The target is a transmembrane protein from Pseudomonas, and the sequence here may be just one domain of it.

Target sequence: MIKHLRNLGWATAFVLTLILGMTFGRLSVERRESLDFWCVGESAHRVIANTKSAWLITRFRLNLIPVGPSHMRMIARVYDADSGVEIGSLRRNSAFRIERQGARLQISVLRSAKGDGDDSGLDLPGSVGMFIFQSGASLSYWIRPLTATRYLIDDGNDTFILCSRR

The binder is an antibody Fv, with a heavy and a light chain.

Starting design: VH: QVQLQQPGSELVRPGASVKLSCKASGYGSTGRIIHWVKQRPGQGLEWIGNIDPQTGTINYNEKFKRKATLTVDTSSNTAYMELSSLTSEDSAVYFCTVGQLRYWGQGTSVTVSS VL: DVVMTQTPLSLPVSLGDQASISCRSSQSLLDDDGDNRLHWYLQKPGQSPKLLIYKASNRFSGVPDRFSGSGSGTDFTLKISRVEAEDLGVYFCSQTLHKPFTFGGGTKLEIK

Co-folded model of the target and the binder:
């Protein structure tokens, strides 16, 4: 009788330890697998074919995946800088690999493409902060926490993007 | 503003082909995806397809895939649609449009007459 | 293909009346970015379509504020608060989310 109760106690403790270990492992893996951000930015770009500037009001979703391709999606409304009239929408997607070096995030762009509904006609030259939408580019971001849910992304070229964790 | 120039009318024989032009000009006109739309009385408006001059990508409405051929000459900022094997069913006004259907040309009236 | 159903087909009005035109889609027109890719046009006889409202509710440049658009997903409405003579013609909606792009059948706004 007493031997069976001790054996049940050990088996129960072992099962509870195993369940806690599996649960903790799952939560740790889930927290490491992706980070989603909402980011806001403003930029001005020269429209090469028309020699006029356009003003972009942009939003970004940035999904950082430690193991596997990471993704960034940019959505911008395009305005004529002189008149302020909305002339189109810009939509871009990037898939990239990351390598973390402390606060530095080394990025290798795998591919970039126009998103569905892009009607901007803009060519995004390799301007500061836009290389992430150029296939084959290599760049660095620095990610600094401001609060538990807010981050500053610094591209090293005096462009800062404010992001909120989803 | 973006302006799209189309010829006013084309008179063609059954069985022939016609090549319609759409010349874009004005601010923000280069690199825009050009769409083509057919309008017949009683049939309403029908999207034929589009062409992206930046990537060369073409999308056809399946209904028009064997009827229409879309091309673009980026040096002249002019899009073309060739309609083949014309019948009376092809008599319509054909519009070009850009900016997700924001800016429209004046349309070309195609009349197929024997 | 996404079916766009417009009602009414004909809308007789007196000048100064309110007008309301409905457009329903067989599939949601709300994209992943929160935009309804539904647009409203006026076409007068012998003319090309002219954009009035884009993305369900945004007035295009130069469009009078008596025009307003509303709705989301599958049900959309164009309203004209006080009809003027220049507003007469055929109104139609279009969707630009699902290929092939499709159009409503049109609503003729005409004098009683």
């Amino acid at each position: 009788m007493i031997k069976h109760l001790r054996n049940l106690g050990w088996a129960t403790a072992f099962v509870l330890t195993l369940i806690l270990g599996m649960t903790f492992g799952r939560l740790s893996v889930e927290r490491r697998e992706s980070l989603d951000f909402w980011c806001v930015g403003e930029s001005a770009h020269r429209v090469i074919a028309n020699t006029k500037s356009a003003w972009l009001i942009t939003r970004f979703r940035l999904n950082l995946i430690p193991v596997g391709p990471s993704h960034m999606r940019m959505i911008a409304r395009v305005y004529d800088a002189d008149s302020g009239v909305e002339i189109g929408s810009l939509r871009r997607n990037s898939a990239f690999r990351i390598e973390r070096q402390g606060a530095r995030l080394q990025i290798s762009v795998l591919r970039s493409a126009k998103g569905d509904g892009d009607d901007s006609g803009l060519d995004l030259p390799g301007s500061v902060g836009m290389f992430i939408f150029q296939s084959g580019a290599s760049l660095s971001y620095w990610i600094r926490p401001l609060t538990a849910t807010r981050y500053l992304i610094d591209d090293g070229n005096d462009t800062f993007i404010l992001c909120s964790r989803r | 503003q973006v302006q799209l120039q189309q010829p006013g009318s084309e008179l063609v024989r059954p069985g022939a082909s016609v090549k319609l032009s759409c010349k874009a000009s004005g601010y923000g006109s280069t690199g825009r995806i050009i769409h083509w739309v057919k309008q017949r009385p009683g049939q309403g408006l029908e999207w034929i397809g589009n062409i992206d001059p930046q990537t060369g990508t073409i999308n056809y409405n399946e209904k028009f895939k064997r009827k229409a051929t879309l091309t673009v000459d980026t040096s002249s900022n002019t899009a073309y649609m060739e309609l083949s094997s014309l019948t009376s069913e092809d008599s319509a006004v054909y519009f070009c449009t850009v900016g997700q259907l924001r800016y429209w040309g004046q349309g070309t009236s195609v009349t197929v007459s024997s | 293909d996404v079916v766009m159903t417009q009602t009414p087909l004909s809308l007789p009005v007196s000048l100064g009346d309110q007008a309301s035109i409905s457009c329903r889609s067989s599939q949601s027109l709300l994209d992943d970015d929160g935009d309804n890719r539904l647009h409203w046009y006026l076409q007068k006889p012998g003319q090309s379509p002219k954009l009035l409202i884009y993305k369900a509710s945004n007035r295009f440049s130069g469009v009078p504020d008596r025009f307003s658009g509303s709705g989301s997903g599958t049900d959309f409405t164009l309203k004209i608060s006080r009809v003027e003579a220049e507003d007469l013609g055929v109104y139609f909606c279009s969707q630009t989310l699902h290929k092939p792009f499709t159009f409503g059948g049109g609503t003729k706004l005409e004098i009683k």

The site spans several strands and loops of the target. The strands carry basic residues (K52, R59, R77, R91, K114) and nonpolar ones (V47, A54, I75, I87), while the loops include V85, E86 and an acidic stretch from D116 to D123. Binder residues are marked heavy or light and numbered sequentially along each chain; unmarked residues are the target's. All structures and binding outcomes here are computed predictions, not laboratory measurements. Each mutant is made from the running best, initially the starting design, and compared with it.

Heavy Q100, in CDR-H3, rests against D119. Is the heavy Q100K mutant predicted to strengthen or weaken binding?

Result: Predicted to weaken it, so the starting design stays. Lysine might seem a natural partner for D119, but the mutant cannot be placed reliably on the target, leaving no contacts to explain the loss.

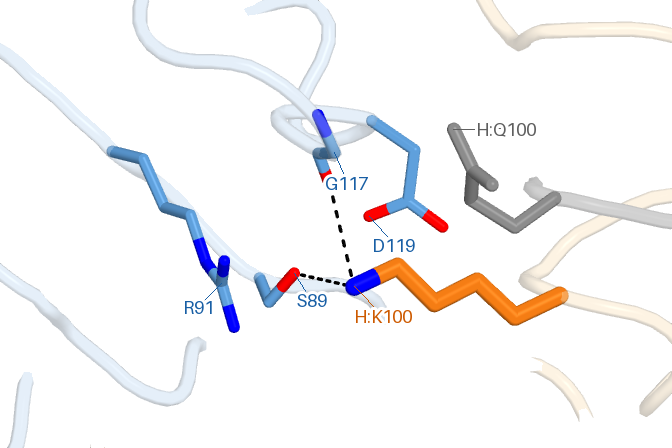
Heavy Q100K near S89, R91, G117 and D119, with the old side chain gray, the new one orange and target residues blue. These views use one predicted model apiece and draw its polar contacts as dashes; the description keeps to bonds found in a majority of the models.

Heavy R102, also in CDR-H3, forms a salt bridge with D119. Does heavy R102Y undermine what the running best already does well?

Result: No, it is predicted to build on it, and the mutation is kept. The tyrosine makes no consistent target contact. The salt bridge appears dispensable, but the contacts do not explain the gain.

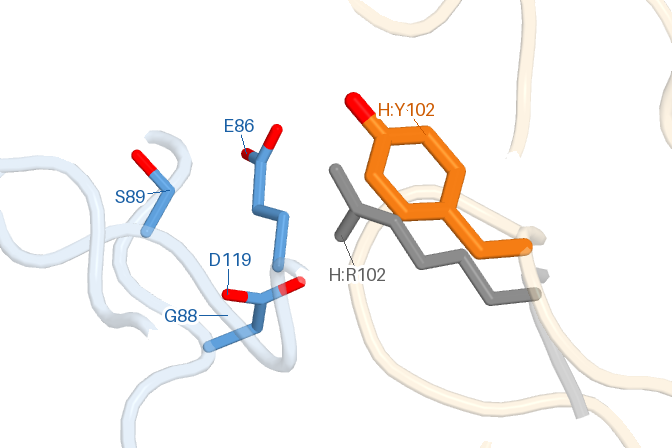
Heavy R102Y near E86, G88, S89 and D119.

Heavy Y27 lies against K52, D80 and I87 and hydrogen-bonds to the S53 backbone. Heavy I33 grazes D118, light D31 pairs with R91, and light S61 brushes V85. Do heavy Y27K and I33L with light D31L and S61G sacrifice binding strength?

Result: Yes, much predicted strength is sacrificed, and the mutant is dropped. No dependable complex emerges. Losing an aromatic contact and a salt bridge could both hurt, but no single mutation can be blamed.

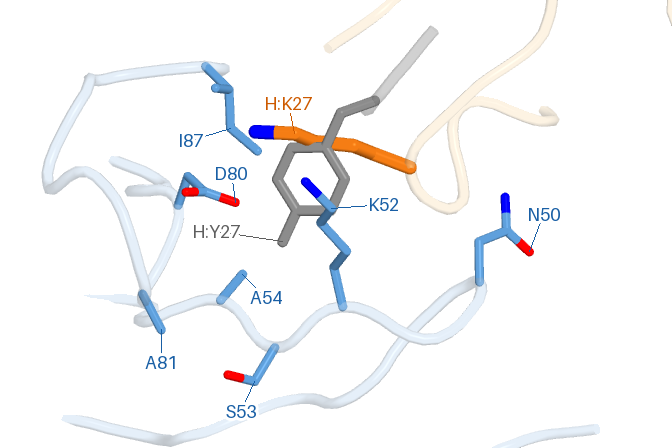
Heavy Y27K near K52, S53, D80 and I87.

Heavy G28, in CDR-H1, has no lasting target contact. Light D33, in CDR-L1, touches I75 and forms salt bridges with R73 and R91. Do heavy G28F and light D33E bring about stronger binding?

Result: Yes, much stronger binding is predicted, and this becomes the running best. Heavy F28 settles against V47, A54, I87 and L122, while light E33 retains I75 and the R91 salt bridge. Covering a nonpolar patch that glycine could not reach is a plausible source of the gain, though neither mutation is tested alone.

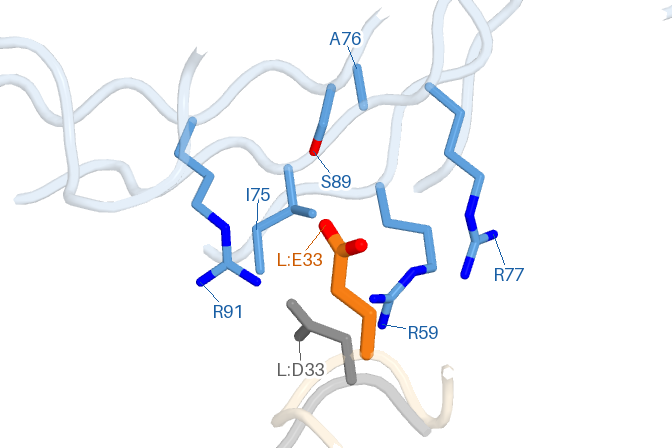
Light D33E near R59, I75, R77 and R91, with the old binder laid onto the new pose.

Heavy Y27 now hydrogen-bonds to D80 as well as S53, still touching K52 and I87. Heavy Q54, in CDR-H2, hydrogen-bonds to K114 and the G121 backbone. Do heavy Y27K and Q54P affect how the binder binds?

Result: They seem to: predicted binding weakens, and neither is kept. Heavy K27 gains salt bridges with D80 and D82 but leaves S53 and I87. Heavy P54, unable to donate hydrogen bonds, loses hold of the target. The new charge pairs apparently fail to repay these losses.

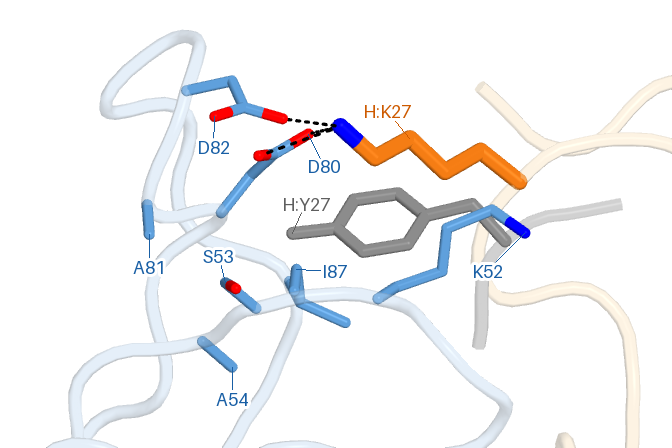
Heavy Y27K near K52, S53, D80, D82 and I87.

Heavy F28 covers the nonpolar patch, and heavy G31 skims G121. Light D32 pairs with R73 and R91, and light Y54, a framework residue, lies against V85 and E86. Are heavy F28H and G31D with light D32W and Y54I predicted to strengthen or weaken binding?

Result: Predicted to weaken it greatly, so the running best stands. The modelled placement is too uncertain to read. A more polar ring on the patch and the loss of an acid facing arginines are possible causes among several.

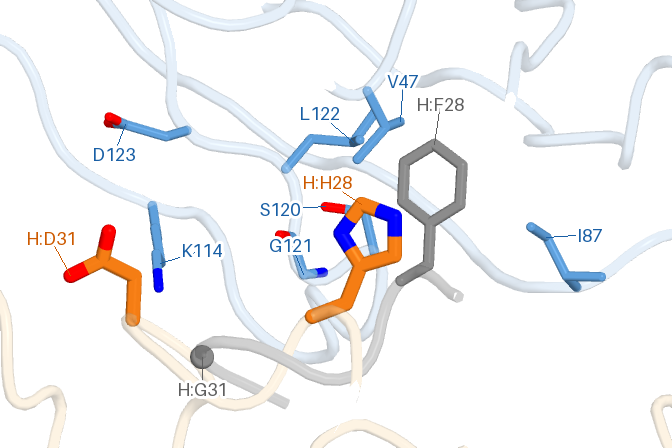
Heavy F28H and G31D near V47, I87, G121 and L122.

Light D31, in CDR-L1, now only just reaches R91. Does light D31I undermine what the running best does well?

Result: Yes, it severely undermines predicted binding and is discarded. Isoleucine presses against R91, but light E33 loses I75 and heavy Q100 loses its hydrogen bond to D119. The aspartate may matter through its charge near the arginines, or by shaping its loop, even with little direct contact.

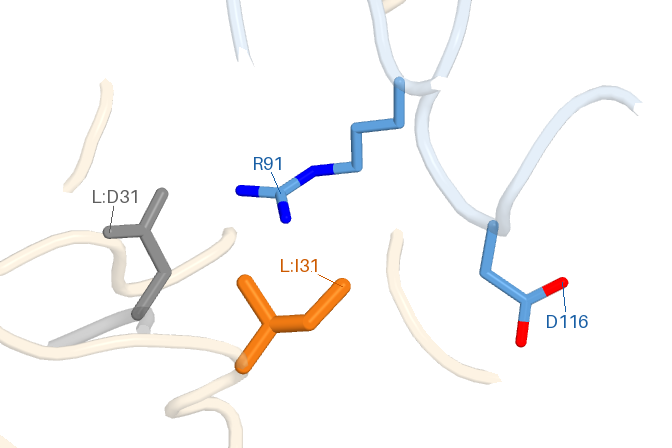
Light D31I near R91 and D116.

Light D32 forms salt bridges with R73 and R91. Light K55, in CDR-L2, pairs with E86 but sits near the like-charged R77. Do light D32L and K55Y sacrifice binding strength?

Result: Yes, predicted strength falls sharply, and both are dropped. Light L32 has no stable contact, and light Y55 merely brushes R77, S89 and R91. Light Y54 also loses V85 and its bond to the E86 backbone. The lost salt bridges probably outweigh any relief from repulsion.

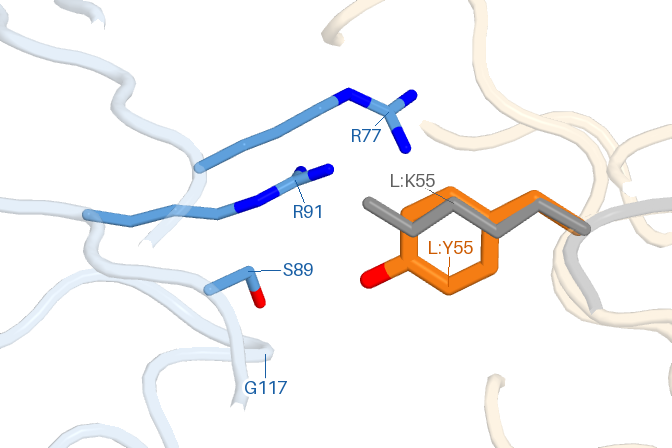
Light K55Y near R77, S89 and R91, with the old binder laid onto the new pose.

Heavy I33, in CDR-H1, sits against D119. Does heavy I33R bring about stronger binding?

Result: No, predicted binding weakens, and the isoleucine stays. Despite the acids nearby, arginine finds no steady partner. A compact side chain may fit here better than a long, charged one.

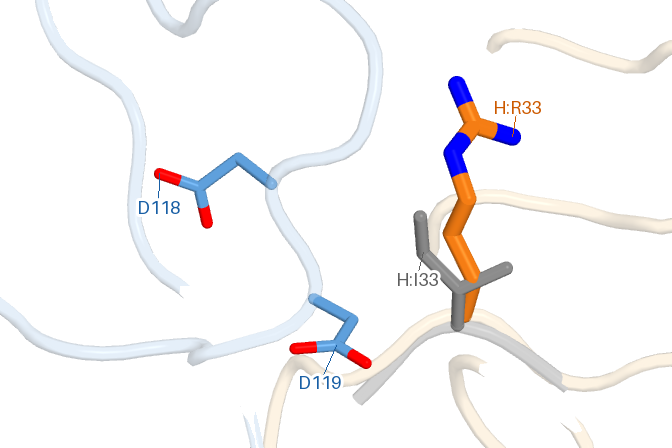
Heavy I33R near D118 and D119.

Heavy Y27 hydrogen-bonds to S53 and D80, and heavy I33 touches D119. In CDR-L2, light F60 rests on V85, while light S61 grazes S83 and V85. Do heavy Y27M and I33T with light F60L and S61L affect binding?

Result: They seem to: predicted binding weakens greatly, and none is kept. Heavy M27 covers similar ground without the hydrogen bonds, and heavy T33 only skims D118. Light L61 reaches V85, but light L60 and Y54 lose it. These losses may add up, though their shares are unknown.

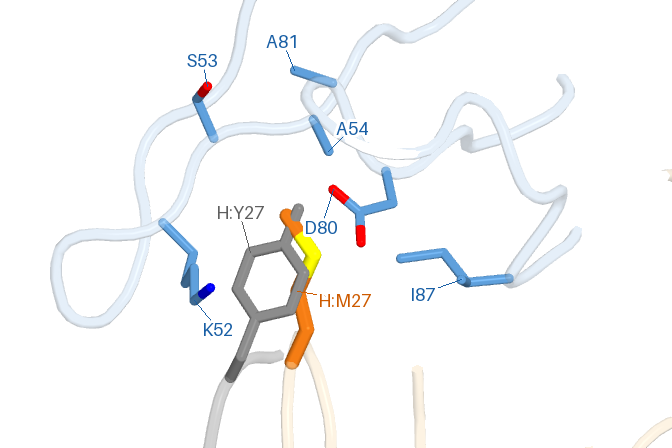
Heavy Y27M near K52, S53, A54, D80 and I87.

Light E33 touches I75 and pairs with R91, and light F60 contacts V85. Are light E33Q and F60I predicted to strengthen or weaken binding?

Result: Neither; predicted binding stays about the same, and the running best is unchanged. Light Q33 keeps I75 and trades the salt bridge for a hydrogen bond from its backbone to R77. Light I60 still meets V85. Both positions appear to allow some variation, unless the effects cancel.

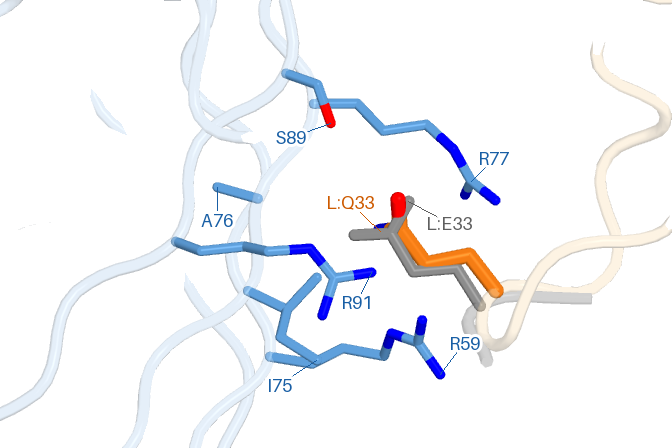
Light E33Q near I75, R77 and R91.

Heavy D52, in CDR-H2, forms a salt bridge with K114. Does heavy D52Q undermine what the running best does well?

Result: Yes, predicted binding suffers badly, so the aspartate stays. Neutral glutamine hardly reaches K114, heavy Q54 loses G121, and heavy R32 loses its bond to the D119 backbone. The salt bridge likely positions these neighbors against the target's loop.

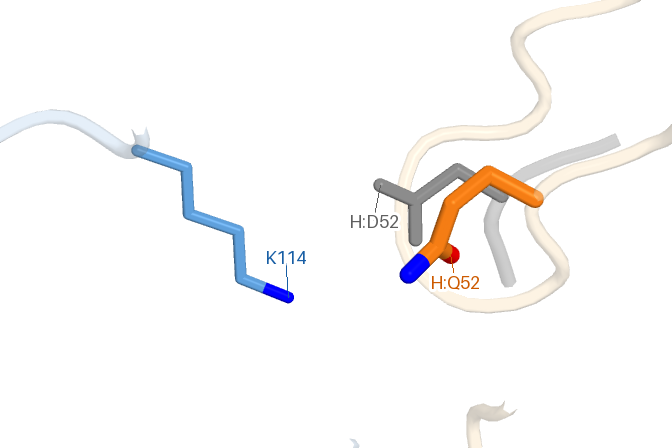
Heavy D52Q near K114.

Heavy Q100 now hydrogen-bonds to D119 through both side chain and backbone, and light F60 lies on V85. Do heavy Q100K and light F60W sacrifice binding strength?

Result: No, predicted strength improves, and both are carried forward. Heavy K100 forms a salt bridge with D119 and a hydrogen bond to the G117 backbone, while light W60 keeps V85. Heavy Q100K alone hurt the starting design, so either the intervening mutations let lysine fit or the larger tryptophan supplies the gain.

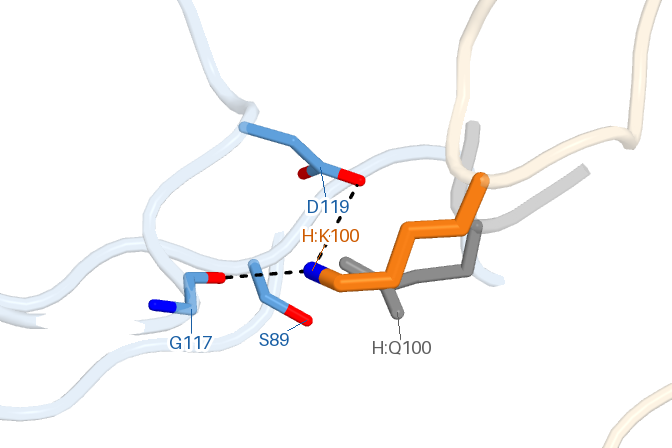
Heavy Q100K near S89, G117 and D119.

Light D35, in CDR-L1, pairs with R77 and lies near the like-charged E86. Does light D35E bring about stronger binding?

Result: No; predicted binding roughly matches the running best, which stays. Glutamate touches R77 and preserves the salt bridge, suggesting that either acid can do this job.

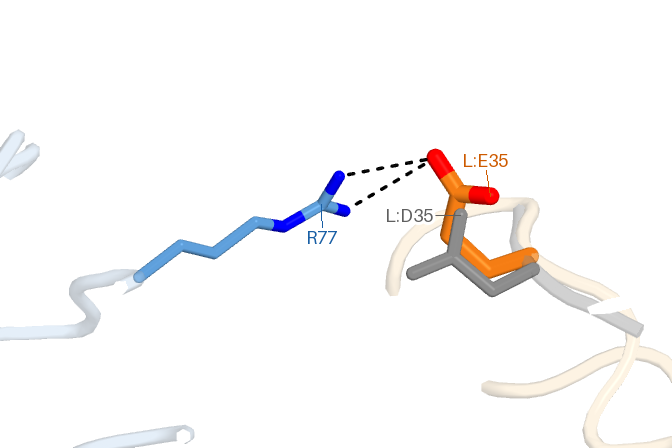
Light D35E near R77.

Heavy Y27 contacts K52, S53, D80 and I87, heavy T30 grazes G121, and heavy T57 has no steady contact. Light R37 sits near the like-charged R91. Do heavy Y27T, T30K and T57K with light R37L affect binding?

Result: They seem to: predicted binding improves, making this the running best. Heavy T27 touches only K52, while heavy F28 gains V47, A49 and K52 and leaves V78 and L122. Heavy K30 still just grazes G121, and heavy K57 and light L37 make no lasting contact. More room for the phenylalanine or less repulsion from R91 could explain the gain, but neither is isolated.

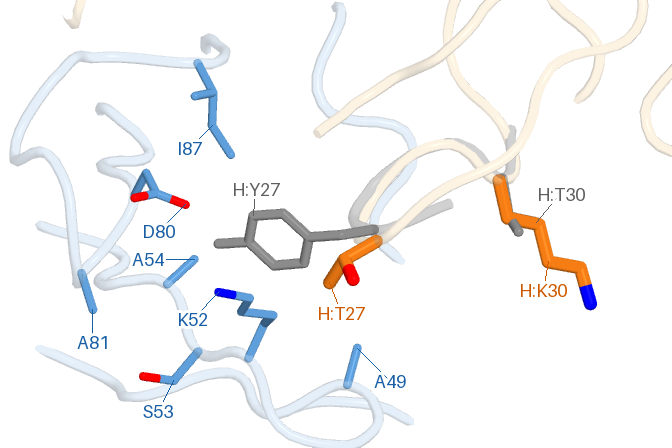
Heavy Y27T and T30K, shown with A49, K52, S53, D80 and I87.

Heavy F28 lies against V47, A49, K52, S53, A54 and I87. Is heavy F28Y predicted to strengthen or weaken binding?

Result: Predicted to weaken it, so phenylalanine stays. Tyrosine hydrogen-bonds to D80 and the S53 backbone but loses V47. Its hydroxyl may draw the ring away from nonpolar surface, at a cost the new bonds do not cover.

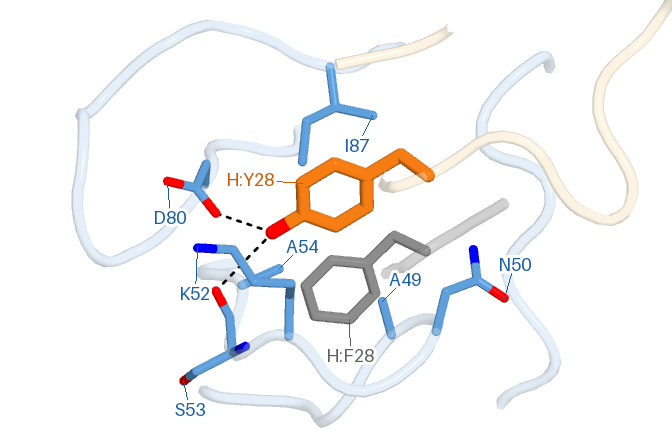
Heavy F28Y near A49, K52, S53, A54, D80 and I87.

Heavy R32 hydrogen-bonds to the backbones of I87 and D119 and touches S120, while heavy T55 brushes K114. Do heavy R32G and T55I undermine what the running best does well?

Result: Yes, predicted binding is greatly undermined, and both are dropped. Heavy G32 only skims G121, and heavy I55 remains marginal at K114. Losing the arginine's link between a target strand and loop is the likelier cause, though it is not tested alone.

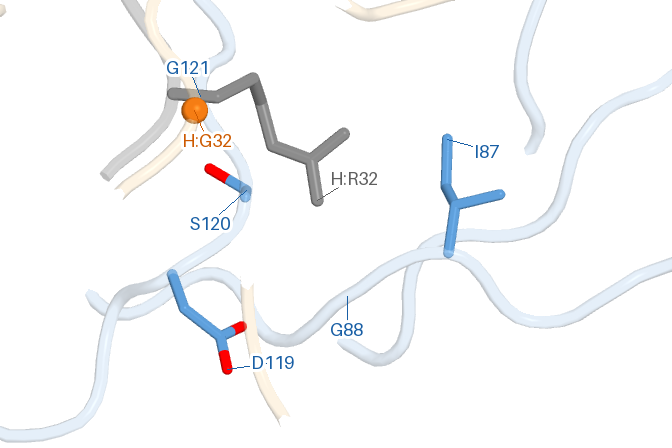
Heavy R32G near I87, D119, S120 and G121.

The overall best carries heavy Y27T, G28F, T30K, T57K, Q100K and R102Y with light D33E, R37L and F60W. It is predicted to bind far better than the starting design, and its interface is modelled with confidence.

Best design: VH: QVQLQQPGSELVRPGASVKLSCKASGTFSKGRIIHWVKQRPGQGLEWIGNIDPQTGKINYNEKFKRKATLTVDTSSNTAYMELSSLTSEDSAVYFCTVGKLYYWGQGTSVTVSS VL: DVVMTQTPLSLPVSLGDQASISCRSSQSLLDDEGDNLLHWYLQKPGQSPKLLIYKASNRWSGVPDRFSGSGSGTDFTLKISRVEAEDLGVYFCSQTLHKPFTFGGGTKLEIK

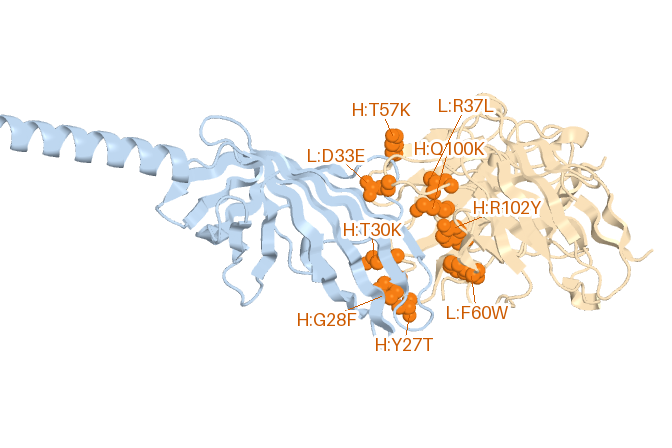
The whole complex, with the target pale blue, the binder pale orange and side chains that differ from the start as orange spheres.

On the heavy chain, the predictions favor phenylalanine over tyrosine at 28, covering V47, A49, A54 and I87, with room for a small residue at 27. They favor an acid at heavy 52 for K114, supported by hydrogen bonds from heavy Q54. Around D119, they favor heavy R32 for backbone bonds and isoleucine over arginine at heavy 33. Lysine at heavy 100 suits D119 only in some backgrounds, and tyrosine beats arginine at heavy 102.

On the light chain, the predictions favor an acidic CDR-L1 facing the target's arginines: aspartate at 31 and probably 32, and either acid at 35, with more latitude at 33. Light Y54, K55 and a bulky nonpolar residue at 60 cover V85 and E86. The predictions argue against replacing those light-chain acids with hydrophobic residues, neutralizing heavy D52, or adding a positive charge merely because a target acid lies nearby.